# Substitutions in a minibinder against a bacterial DUF4313 domain-containing protein

The target is a bacterial DUF4313 domain-containing protein.

Target sequence: MIFLNMMRKGWWSMDIKQQIEKFDAENKPFYMVDHEDGVYSLCLPLSFLSEEYRDFGQEAFNQYAIRAGEPVTDGRFYTHGDGHEWKYVFEKAFEGEENLKQITFDCEAGGFFCYSRDFDVLAEYGRRFREICMKEQEFTELVCSALSEDRQPVEEEISTEGMTPFFSAVAELAKDKGFKMQGVKDGALTLTLKGEFAVMVDESGGINYHPYDEVFDIMQEVSELRKSIPQEDIAQGMQMNM

Starting minibinder sequence: MKSELLAELIDEYFELKSEYKEAKKEFLEYGAGDPEAEEIFDEVEDEFLKELHKLKFKIKKILRER

All structures and rankings here come from computational prediction, and none reflects a measured affinity.

## I10V/F14K/F57I/K60H

In the starting design, binder Ile10 and Phe14 on helix 1 rest against target Tyr209 and Phe216, respectively. On helix 2, Phe57 contacts target His35, Val39 and Tyr115, and Lys60 forms salt bridges with target Asp106 and Glu108. The variant ranks far lower and has no reliable pose. Removing two aromatic rings and a charge may be too costly, though the effects cannot be separated.

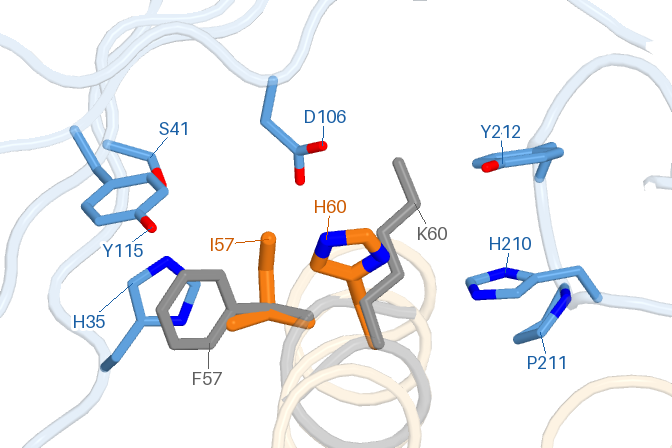
K60H and F57I overlaid on the earlier pose near target His35, Asp106 and Tyr115, with old side chains gray, new ones orange and target residues blue. The close-ups each come from a single predicted structure, whose polar contacts are dashed; the description keeps to bonds found in a majority of the models.

## Y20F/H53Y/K56V/K60E

Binder Tyr20 lies against target Phe48. Binder His53 sits among target Val33, Cys43 and Phe113 and hydrogen-bonds to Ser41, while binder Lys56 and Lys60 both pair with target Glu108. This combination ranks far worse, with no dependable placement. Plausibly, Val56 forfeits a salt bridge and Glu60 repels the acidic target loop.

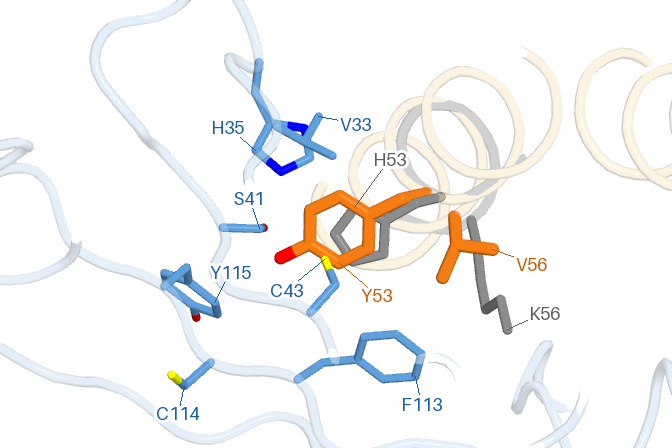
H53Y and K56V overlaid on the earlier pose near target Val33, Ser41 and Phe113.

## Y20H/K50A/K56I/F57L

Binder Lys50 pairs with target Asp24, contacts Tyr31 and Val33, and hydrogen-bonds to the Met32 backbone. It is replaced along with binder Tyr20, Lys56 and Phe57, which meet target Phe48, Glu108 and the His35 region, respectively. The result ranks far lower, and its position is uncertain. Neither alanine nor isoleucine can sustain a salt bridge, which may contribute.

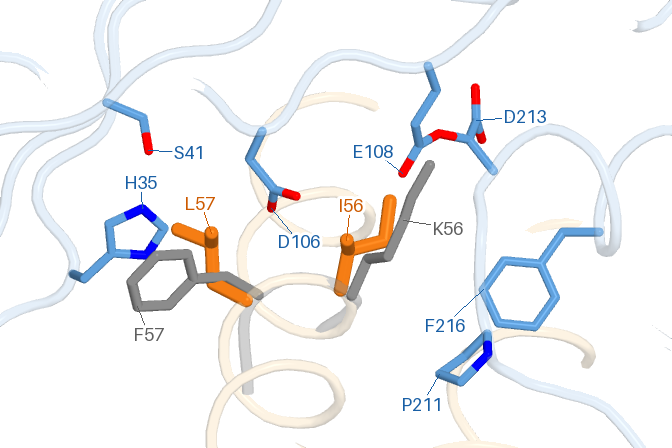
F57L and K56I overlaid on the earlier pose near target His35, Asp106 and Glu108.

## K17M/K54L

Binder Lys17 only grazes target Phe48, and binder Lys54 leans on target Val33. With both made hydrophobic, the design ranks far worse and lacks a credible pose. These modest contacts do not explain the drop, although lost positive charge could matter on an acidic surface.

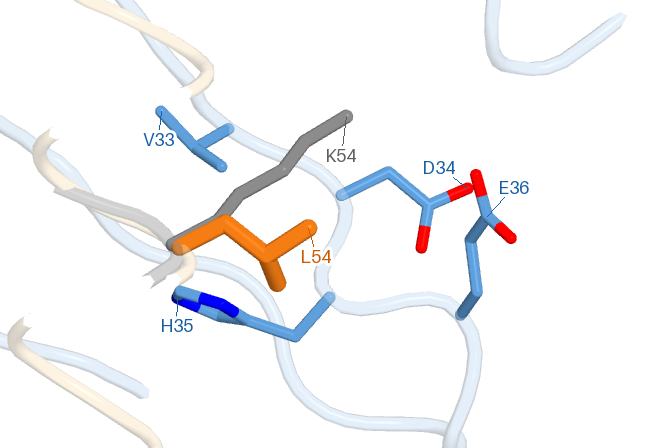
K54L overlaid on the earlier pose near target Val33, Asp34 and Glu36.

## R64I

Binder Arg64, near the end of helix 2, forms a salt bridge with target Asp106. Isoleucine here ranks lower, with no trustworthy pose. As the only substitution, it suggests that this charge pair helps position the helix.

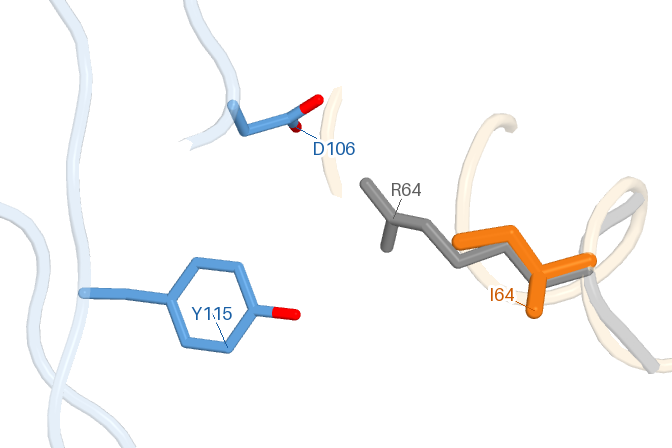
R64I overlaid on the earlier pose beside target Asp106 and Tyr115.

## F14Y/Y20P/L49I/H53F

Binder Phe14 contacts target Phe216, binder Tyr20 and Leu49 flank target Phe48, and binder His53 hydrogen-bonds to target Ser41. The variant ranks about the same, so the starting design remains the current lead.

In a shifted pose, binder Phe53 keeps the histidine's neighbors and adds target His35, but lacks the hydrogen bond. Binder Ile49 adds target Tyr31, while Tyr14 makes only glancing contact and Pro20 none that persists. Gains on helix 2 may offset losses on helix 1.

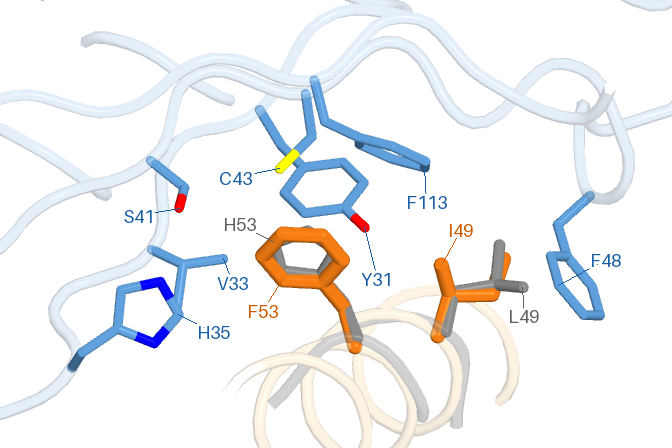
H53F and L49I near target Tyr31, Ser41 and Phe48, with the old binder overlaid on the new pose.

## L49E/K54P/F57Q/K60P

Binder Leu49, Lys54, Phe57 and Lys60 span helix 2, touching target Phe48, Val33, the His35 region and Asp106, respectively. Replacing all four yields a design that ranks far worse and cannot be placed reliably. Proline lacks the backbone NH that a helix needs, so two of them probably distort the main contact helix.

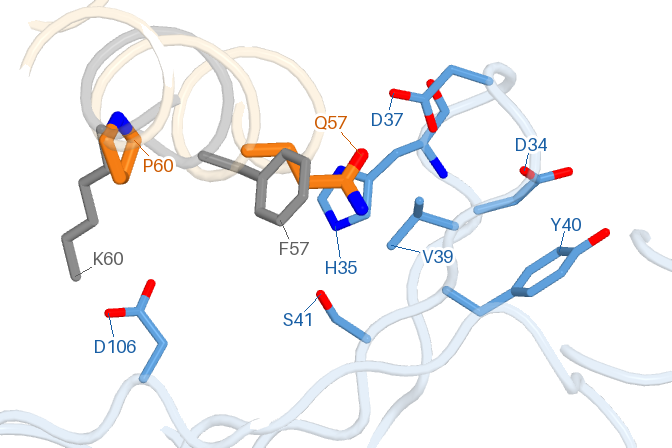
F57Q and K60P overlaid on the earlier pose near target His35, Val39 and Asp106.

## K56R/F57Y

Binder Lys56 has one salt bridge, to target Glu108, and Phe57 makes only packing contacts, with target His35, Val39 and Tyr115. The variant ranks higher and becomes the current lead.

Binder Arg56 now pairs with both target Asp106 and Glu108, hydrogen-bonds to the Asp106 backbone and lies against Phe113. Binder Tyr57 retains target His35 and Val39 and hydrogen-bonds to Asp37. As the pose shifts, binder Leu49 gains target Pro45 and a backbone hydrogen bond to Tyr31, and binder Leu52 reaches target Phe48, although binder Lys60 loses its Glu108 bridge. Both substitutions add hydrogen-bond donors beside acidic loops, and either could underlie the gain.

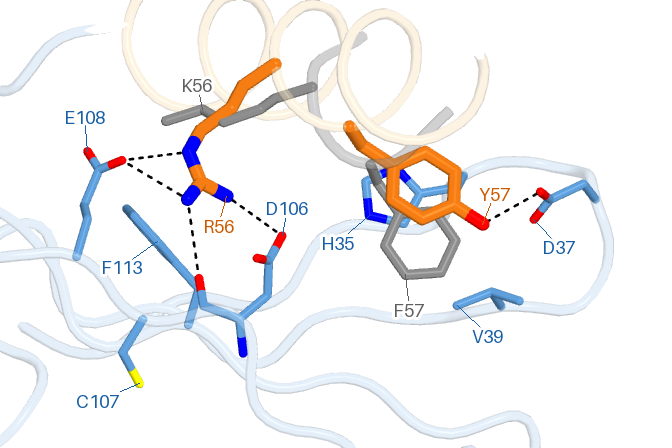
K56R and F57Y with target His35, Asp37, Asp106, Glu108 and Phe113.

## A7Y/Y20F/E45R/Y57Q

In the current lead, binder Ala7 has no lasting contact, Tyr20 and Glu45 brush target Phe48 and Ser50, respectively, and Tyr57 hydrogen-bonds to target Asp37. This set ranks worse.

The binder moves, with Tyr7 reaching target Ala188 and Met200, Arg45 meeting target Ser50, and Phe20 disengaged. Binder Gln57 hydrogen-bonds to target Tyr115 but gives up Asp37 and Val39, and binder Arg56 loses its bonds to target Asp106. The added peripheral packing apparently cannot compensate for these central losses.

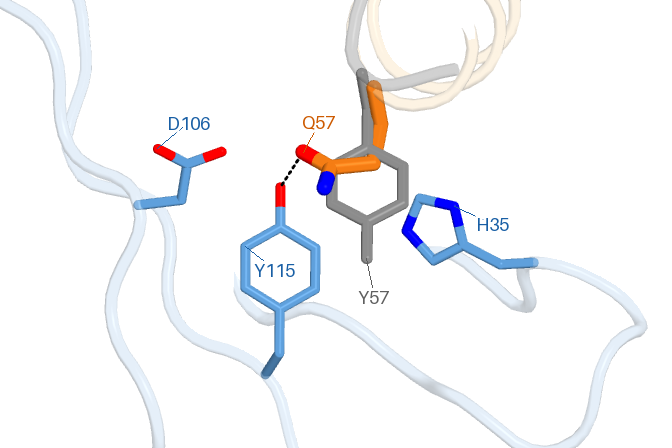
Y57Q near target His35, Asp106 and Tyr115, with the old binder overlaid on the new pose.

## Y57L

Binder Tyr57 nestles against target His35, Asp37 and Val39, hydrogen-bonding to the aspartate. Leucine ranks far lower, and no convincing pose emerges. Hydrophobicity alone thus seems insufficient. Since phenylalanine supports a pose, the ring probably matters as well as the hydroxyl.

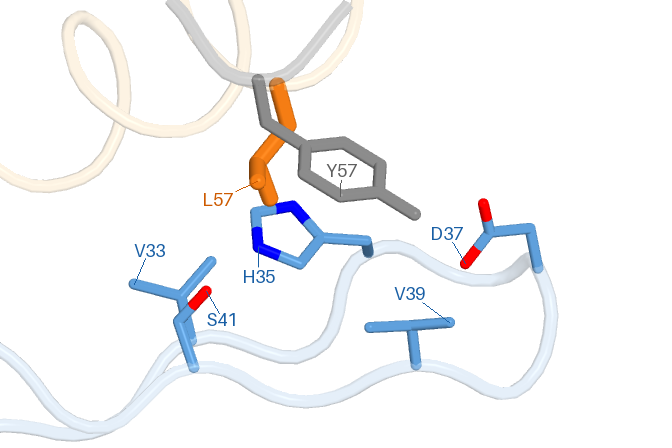
Y57L overlaid on the earlier pose near target His35, Asp37 and Val39.

## H53E

Binder His53 faces the target's sheet, touching Val33, Cys43 and Phe113 and hydrogen-bonding to Ser41. With glutamate, the design ranks better and takes over as the current lead, retaining K56R/F57Y.

Binder Glu53 preserves all these contacts and adds target His35, while a shift in pose restores the bridge from binder Lys60 to target Glu108. A flexible hydrogen-bond acceptor may fit here better than a ring. Phenylalanine also reached His35 in an earlier variant, but could not bond to Ser41.

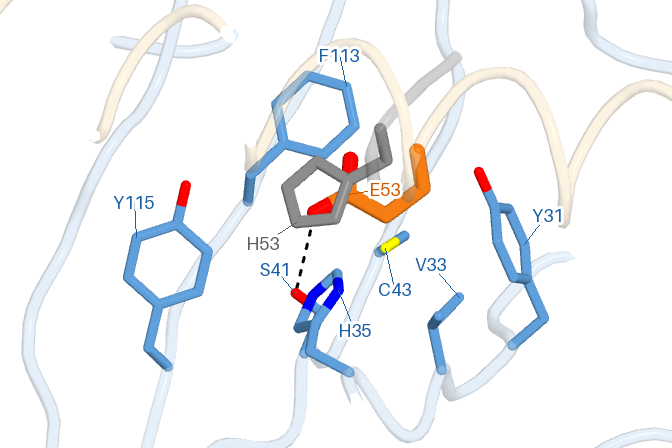
H53E with target Val33, His35, Ser41, Cys43 and Phe113.

## K2R/Y13H/R56M/E65M

Binder Lys2 and Tyr13 touch target Met242 and Phe216, respectively, and binder Glu65 has no stable partner. Binder Arg56 engages target Asp106, Glu108, Phe113 and Tyr115. The variant ranks far worse.

In the altered pose, binder Arg2 hydrogen-bonds to target Asn208, binder His13 contacts target Pro211 and Phe216, and binder Met65 stays free. Binder Met56 touches only target Pro211. Losing the arginine's network is the likeliest cause, though it is not isolated.

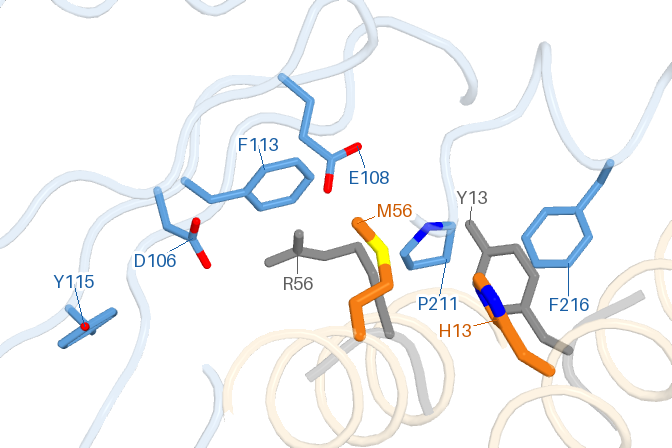
R56M and Y13H with target Asp106, Glu108, Pro211 and Phe216.

## K17R/R56K

Binder Lys17 contacts target Phe48 and pairs with Asp213, while binder Arg56 bridges target Asp106 and Glu108. Although the swap preserves charge, it ranks far lower.

Binder Arg17 trades its salt bridge for a hydrogen bond to the target Pro211 backbone, and Lys56 keeps only target Glu108. The pose moves, and binder Leu49 loses its Tyr31 hydrogen bond and Pro45 contact on the target. Position 56 appears to benefit from arginine's broad, multi-donor guanidinium group, although K17R may share responsibility.

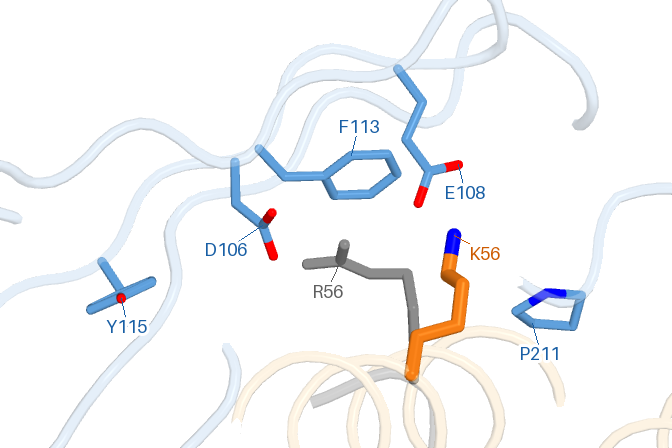
R56K with target Asp106, Glu108, Phe113 and Tyr115.

## L28F/L63R

Binder Leu28 has no consistent target contact, and Leu63 rests on target Tyr209. This pair ranks worse. Neither new side chain engages the target steadily, and the shifted pose separates binder Phe48 from target Phe48. Losing a nonpolar contact at the end of helix 2 may loosen the fit.

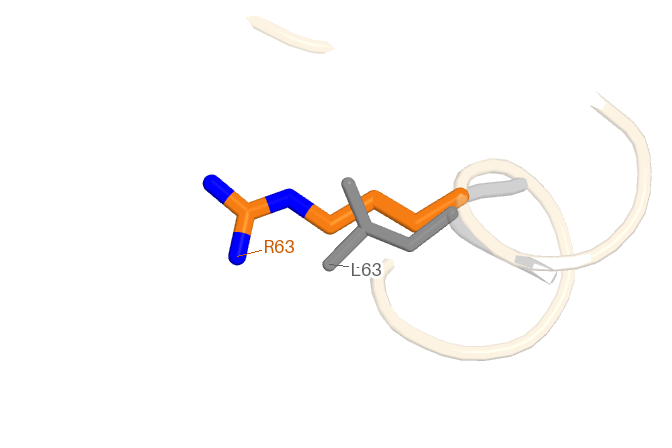
L63R, with the old binder overlaid on the new pose and no target residue near enough to draw.

## K17T/K21L/K24R/E45H

Binder Lys17 contacts target Phe48 and Asp213, and binder Lys21 has no steady partner. Binder Lys24 and Glu45 skim target Leu49 and Ser50, respectively. The variant ranks higher and becomes the current lead.

With the pose adjusted, binder Leu21 packs against target Phe216, and binder His45 contacts target Ser50 and hydrogen-bonds to the target Phe48 backbone. Binder Thr17 keeps target Phe48 without the salt bridge, and Arg24 makes no lasting contact. The new packing and hydrogen bond plausibly outweigh the lost charge pair, but no single substitution can be credited.

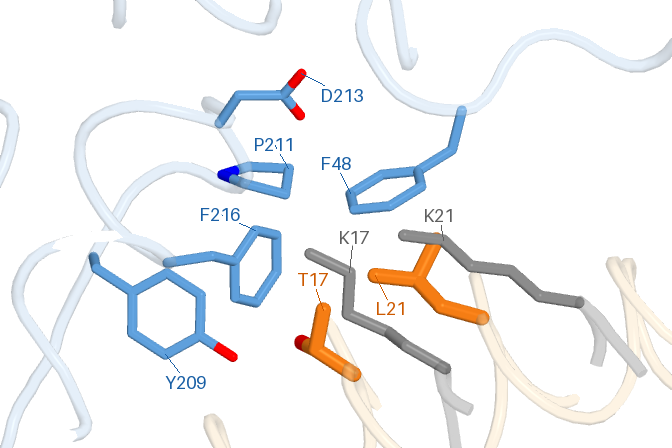
K17T and K21L with target Phe48, Asp213 and Phe216.

## Final design

The best design overall carries K17T/K21L/K24R/E45H/H53E/K56R/F57Y. It ranks far higher than the start, and its interface is predicted with confidence.

Final sequence: MKSELLAELIDEYFELTSEYLEARKEFLEYGAGDPEAEEIFDEVHDEFLKELEKLRYKIKKILRER

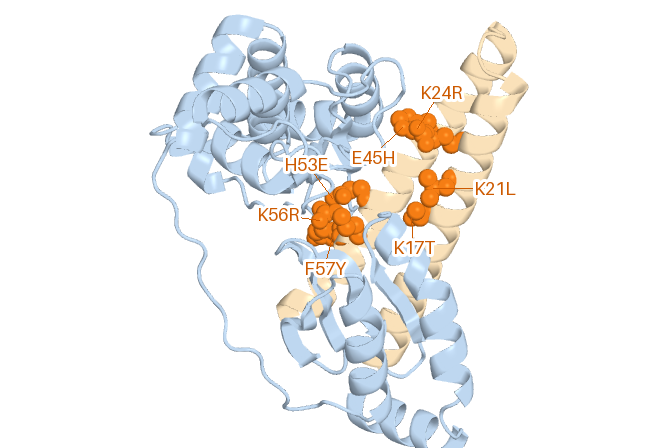
The final complex, with the target pale blue, the binder pale orange and side chains that differ from the start as orange spheres.

## What the predictions favor

Binder helix 2 carries most of the modelled interface. The predictions favor glutamate at 53, bonded to target Ser41, arginine at 56, spanning target Asp106 and Glu108, and tyrosine at 57, beside target His35 and Asp37. Binder Lys50, Lys60, Lys61 and Arg64 supply further positive charges for target Asp24, Asp106, Glu108 and Asp37, though only Arg64 is tested alone.

Around the target's exposed aromatic residues, the preferred side chains are largely nonpolar. Binder Tyr20, Phe48 and Leu52 meet target Phe48, binder Leu49 meets target Tyr31 and Pro45, and binder Phe14 and Leu21 meet target Tyr209 and Phe216, respectively. Binder His45 adds a hydrogen bond to the target backbone.

The single substitutions argue against leucine at binder position 57 and isoleucine at 64. Less directly, the combined variants disfavor replacing Arg56, removing or reversing the charge at 60, putting arginine at 63, and placing prolines within helix 2.